Q: What chemical problem does this site pose for a binder?

A: The target, an Asp23 family protein from Pseudonocardiaceae with a cell envelope-related function, offers greasy side chains beside charged ones and exposed backbone. A binder has to cover the former while giving the polar groups partners. All structures and binding changes here are computed predictions, not measurements.

Q: The target sequence is: MTAPLADTVAEAVLAHPAVHRLDPGPFGALASYLPGRRVEGVRAAGPGEPVEIGVVLKLGGPVPEVVADLRARVREVAGDVPVDVTVTDVVLAGDD

The starting 73-residue minibinder is: QNFGDFSHREFAHLMAAFIRFAERVRESGDEEAFNALREFLAEMRGAVRRFPNPEDFSPEEREALEKFLKYLQ

Predicted structure:
């Protein structure tokens, strides 16, 4: 199966240990619309275009380091494009 | 290791997220949650000084800034 760019971005972002989940925002507007489905929390129209992600972060490490790492992960799969990281919420790390 | 690469829009969303979290923590009584909030506030307090001109935020973004500044008082 060949994954659309939005799926690849979502996978890369969700792999970060500080990411609790992707989040499409209060009205679900931050999403990529694909045939028969959507990828929530990612707007990635295609190669060379800006990417936007919406994330809920686990608090723990410095927020700027987490966001910088997320930008780098997105660029590894989407290319050297502008990356907008919208932190929609934060939660306490782990089950504690 | 700073908020240097944050746009005004991204930082405004983070301020709103901080406020939302702070409101939940106030009711929790969880010591670890209070510690996490304190550390988050310390990061945000230092960072807001890098955005010294409120006019650089859009009107909607300034709402988040104004609410956040009340928490600093």

The first trial is F3T/E32R/A33V/A36R. Binder F3 rests on target P64, A33 rests on target L92, and E32 and A36 graze L92, with A36 also skimming L59. What happens?

A: It is predicted to bind worse, so the parent sequence, the best design so far, stays. T3 only brushes the target, and binder R9 loses its salt bridges to target E52 and D84. No single edit can be blamed.

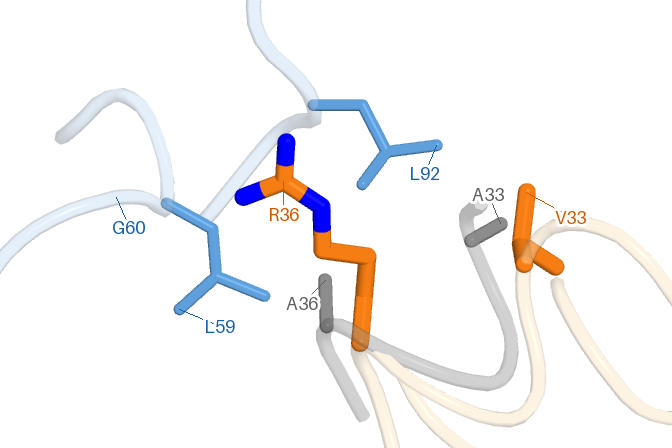
Binder edits A36R and A33V near target L59, G60 and L92, with old side chains gray, new ones orange and target residues blue. In every panel, a dashed line is a polar contact in that particular model; the discussion ignores those that don't recur across predictions.

Q: What about D5I/F6L/R24Y/E43W? D5 hydrogen-bonds through backbone to target R71, F6 covers V67, R24 pairs with D89 and bonds to V90's backbone, and E43 touches P62 and bonds to V63's backbone.

A: This variant is predicted to bind far worse. I5 and W43 reach target P64, but Y24 has no lasting contact. The polar links lost at binder positions 24 and 43 probably outweigh the added packing.

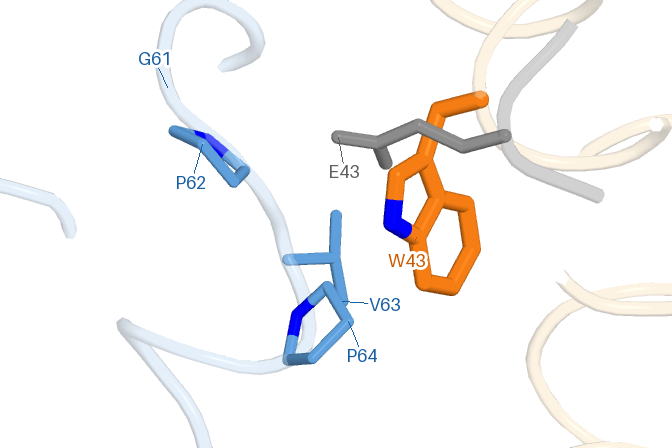
E43W beside target G61, P62, V63 and P64.

Q: And A33Y, where the alanine touches target L92?

A: It is predicted to bind worse. Y33 still meets L92, but binder F18 replaces F40 against target L59 and V90. The bulky ring may disturb how the binder's helices sit.

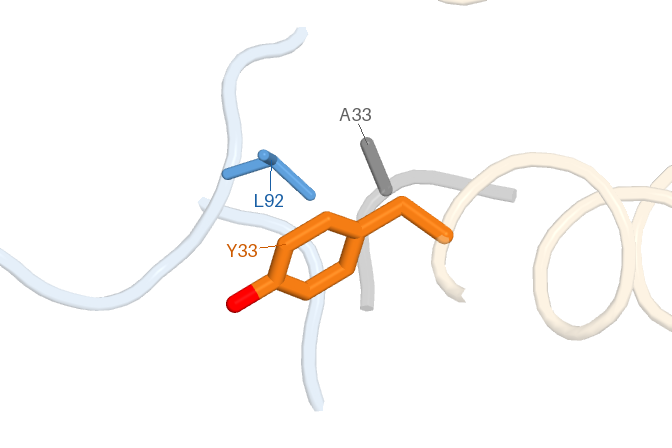
A33Y beside target L92.

Q: How does A36R do alone? A36 skims target L59 and L92.

A: The variant is predicted to bind worse. R36 only grazes L59, and a charge with no partner may suit this greasy patch poorly.

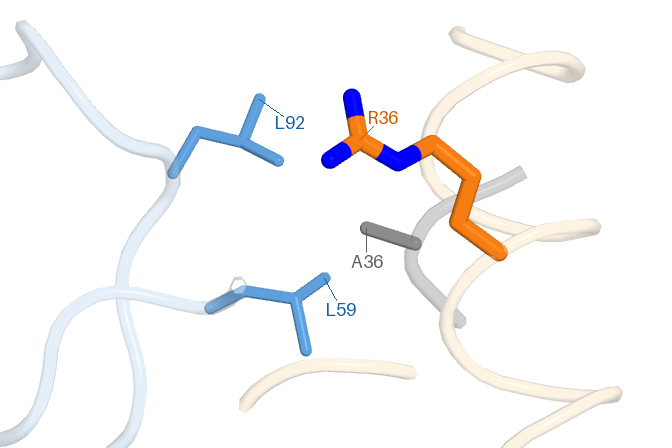
A36R near target L59 and L92.

Q: Next is R9Y/H13F/A17Y/R24N. R9 pairs with target E52 and D84, R9 and H13 contact T86, A17 touches D89, and R24 holds D89 and V90's backbone.

A: It is predicted to bind far worse, with no reliable placement on the target. Removing arginines that face acids while adding aromatic bulk plausibly spoils the fit.

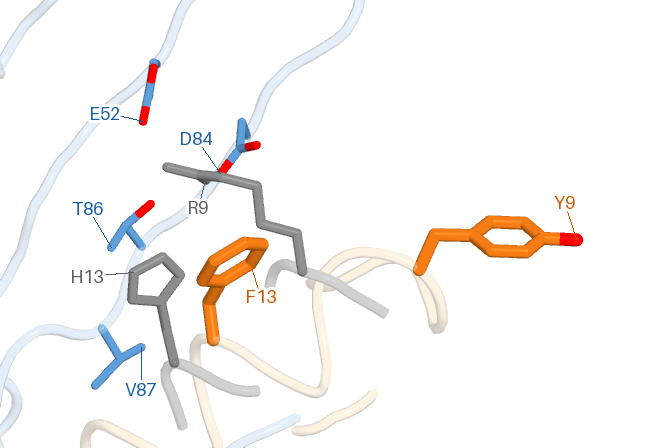
R9Y and H13F, overlaid on the parent's pose, near target E52, D84, T86 and V87.

Q: What does E10D do? E10 pairs with target R71, lies against the like-charged D84 and hydrogen-bonds to V85's backbone.

A: The shorter acid is predicted to bind worse. It keeps R71 but loses V85, and binder R9 loses target E52. Aspartate seems too short to serve both of glutamate's partners.

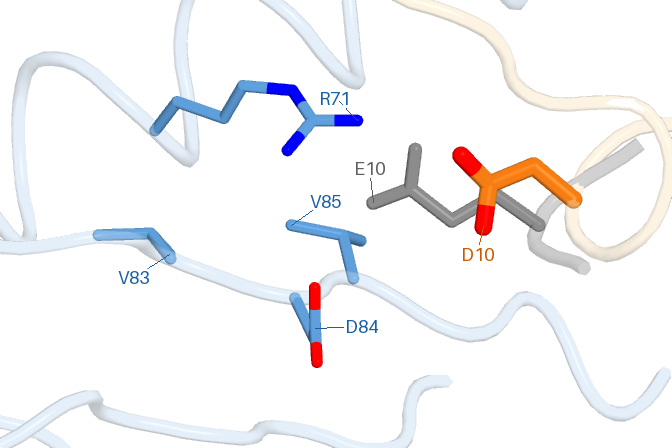
E10D among target R71, V83, D84 and V85.

Q: And Q1S? Q1 lies against target E65 and hydrogen-bonds to it.

A: It is predicted to bind better and becomes the parent sequence. S1 merely brushes target P64, while binder R20 gains a salt bridge to target D89. That distant pair may help, but the local contacts do not explain the gain.

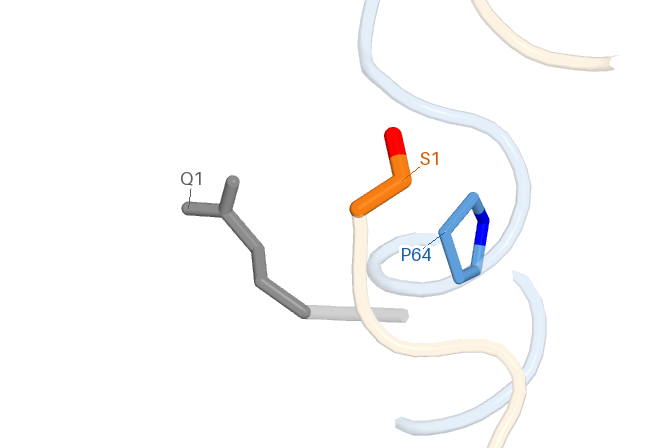
Q1S near target P64, with the old binder overlaid on the new pose.

Q: What about A47I, where the alanine has no lasting target contact?

A: This edit is carried forward, as the variant is predicted to bind better. I47 reaches target P64, although binder R20's new salt bridge disappears. A larger hydrophobic side chain probably helps by covering the proline ring.

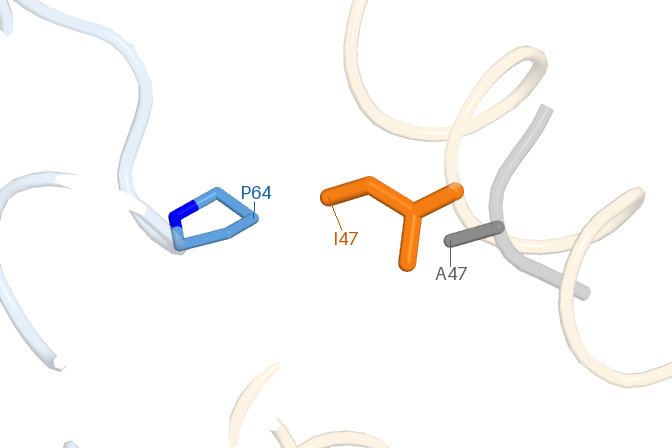
A47I beside target P64.

Q: And G4A? G4 also lacks a steady contact.

A: It is predicted to bind about the same, and the parent stays. A4 finds no partner either, though binder E43 now touches target P64.

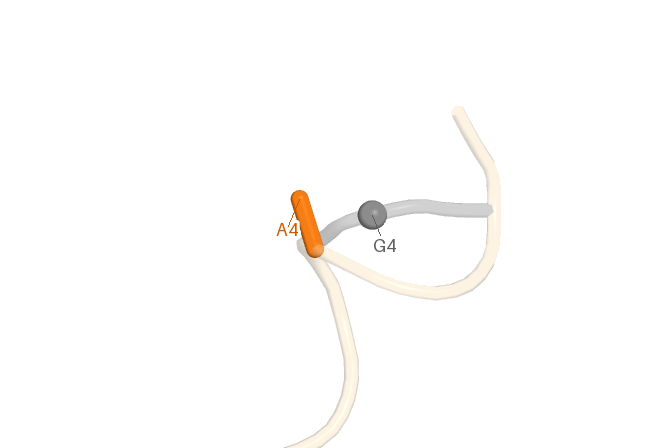
G4A, with no target residue close enough to draw.

Q: Next is F3G/F21G/F40Y/I47V. F3 and I47 touch target P64, F21 and F40 cover L59 and V90, and F21 also meets L92.

A: The combination is predicted to bind far worse, and the pose shifts. G3 and V47 lose contact, and G21 only grazes the target. Y40 bonds to target G60's backbone, but that apparently cannot repay so much lost hydrophobic cover.

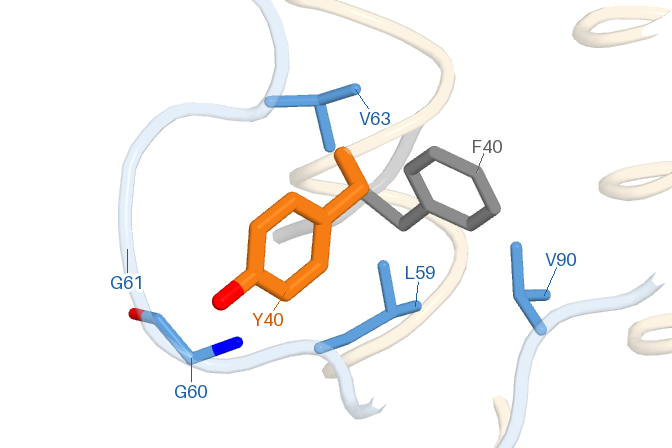
F40Y near target L59, G60, V63 and V90.

Q: How does E10M fare? E10 still pairs with target R71 and bonds to V85's backbone, close to D84.

A: With methionine, the design is predicted to bind worse. M10 lies against R71 and V85 without either polar link. Together with E10D, this suggests the position needs both reach and a carboxylate, despite the neighbouring acid.

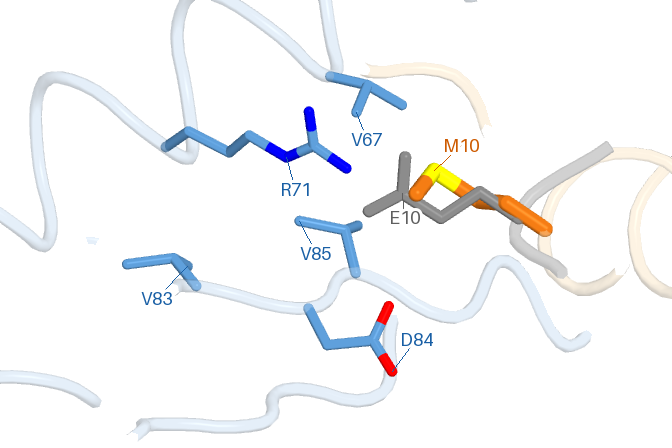
E10M among target V67, R71, D84 and V85.

Q: What about F6K/L14Y/A33S/E43K? F6 covers target P64 and V67, L14 meets V63 and V87, A33 grazes L92, and E43 holds P62 and V63's backbone.

A: It is predicted to bind far worse, and no dependable pose emerges. Charge on a greasy patch, crowding at binder position 14 and the reversed charge at 43 could each contribute.

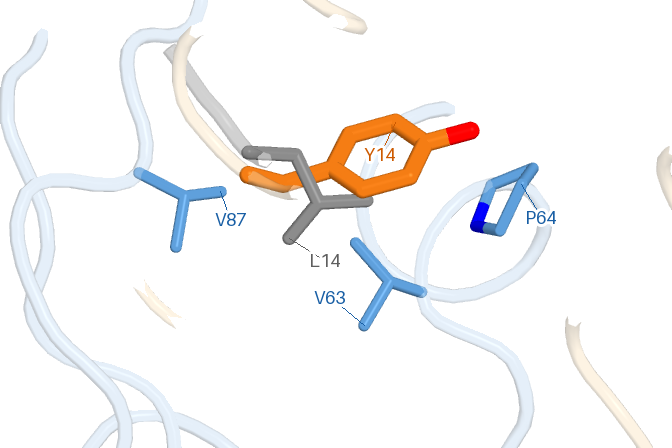
L14Y near target V63, P64 and V87.

Q: And L14F alone, replacing the leucine against target V63 and V87?

A: The variant is predicted to bind far worse. F14 keeps both valines and adds target V90, which binder F40 loses. The ring probably fits this space poorly, so touching more need not mean fitting better.

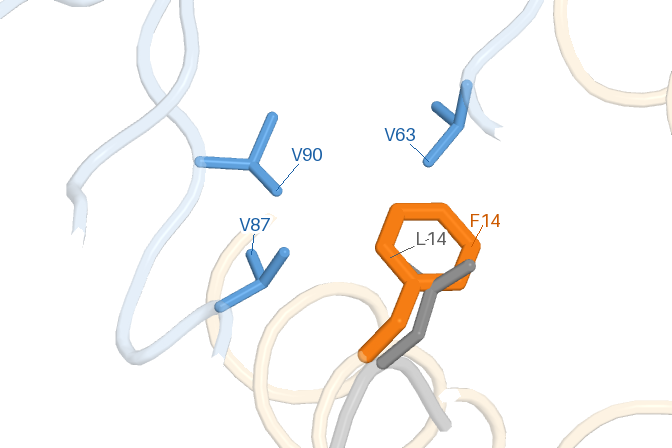
L14F against target V63, V87 and V90.

Q: What does N2K do? N2 has no regular partner on the target.

A: It is predicted to bind much as the parent does, and is not kept. K2 lies against target E65 without forming a salt bridge.

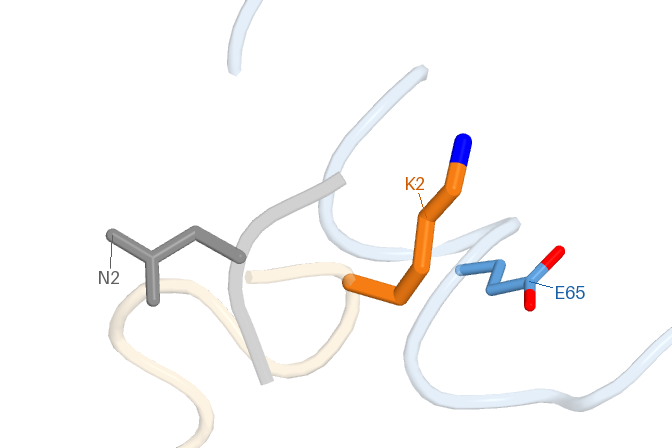
N2K beside target E65.

Q: Next is F3V/G4A/D5K/F40L. F3 touches target P64, G4 has no steady contact, D5 bonds through backbone to R71, and F40 covers L59 and V90.

A: This set is predicted to bind better and becomes the parent sequence. V3 and K5 preserve the old contacts, while L40 keeps only L59. A4 now nestles against target P64, V67 and A68, with a backbone-to-backbone hydrogen bond to P64. Since G4A alone made little difference, its neighbours may help seat the loop, but no edit can take sole credit.

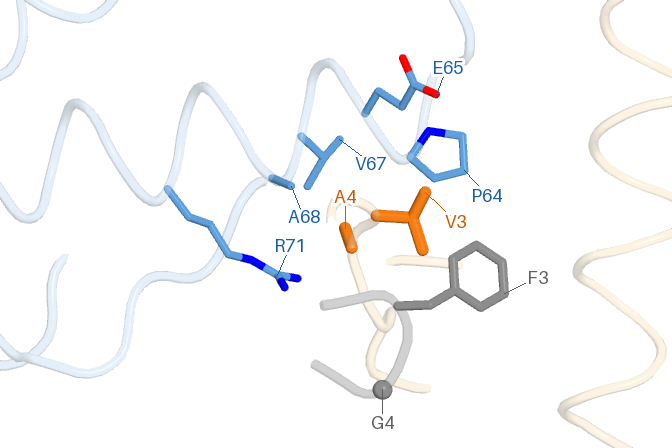
G4A and F3V near target P64, V67 and A68, with the old binder overlaid on the new pose.

Q: And A33G, where the alanine now just skims target L92?

A: Predicted binding is essentially unchanged, so the parent stays. G33 skims L92 too, suggesting the methyl group adds little.

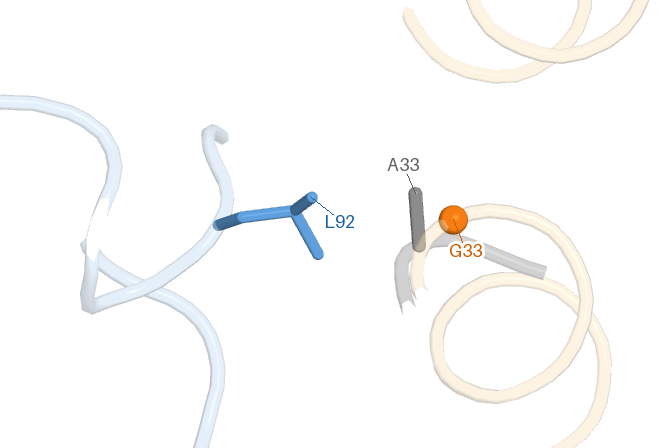
A33G near target L92.

Q: What about K5R/L14I/R24Q/E32D? K5 bonds through backbone to target R71, L14 meets V63 and V87, R24 holds D89 and V90's backbone, and E32 touches L92.

A: It is predicted to bind far worse, with no trustworthy pose. Different branching at binder position 14 and the lost charge at 24 are plausible causes, though neither is isolated.

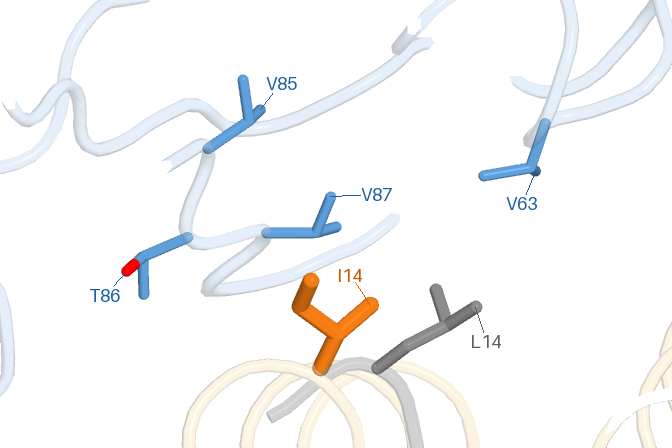
L14I, overlaid on the parent's pose, near target V63, V85, T86 and V87.

Q: Which design is best overall?

A: The one carrying Q1S/F3V/G4A/D5K/F40L/A47I is predicted to bind far better than the start, with a confidently modelled interface.

Its sequence is: SNVAKFSHREFAHLMAAFIRFAERVRESGDEEAFNALRELLAEMRGIVRRFPNPEDFSPEEREALEKFLKYLQ

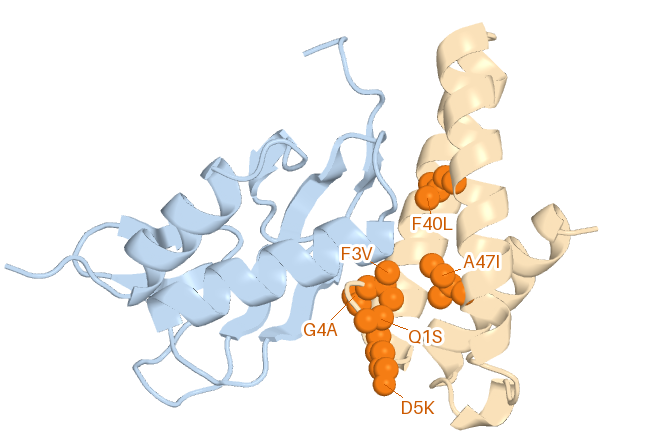
The final complex, with the target pale blue, the binder pale orange and side chains that differ from the start as orange spheres.

Q: What does this target want from a binder?

A: The predictions favor well-fitted hydrophobic cover: binder L14 on target V63 and V87, F21 and L40 on L59, F6 on V67, and I47 on P64, with compact V3 and A4 against that same proline.

They also favor long polar side chains, most clearly binder E10, which spans target R71 and V85's backbone. Binder R9 facing target E52, R24 facing D89 and E43 at V63's backbone look worth keeping, although they change only in groups. The things to avoid are aromatic bulk at binder positions 14 and 33, arginine at 36, and a shortened or uncharged side chain at 10.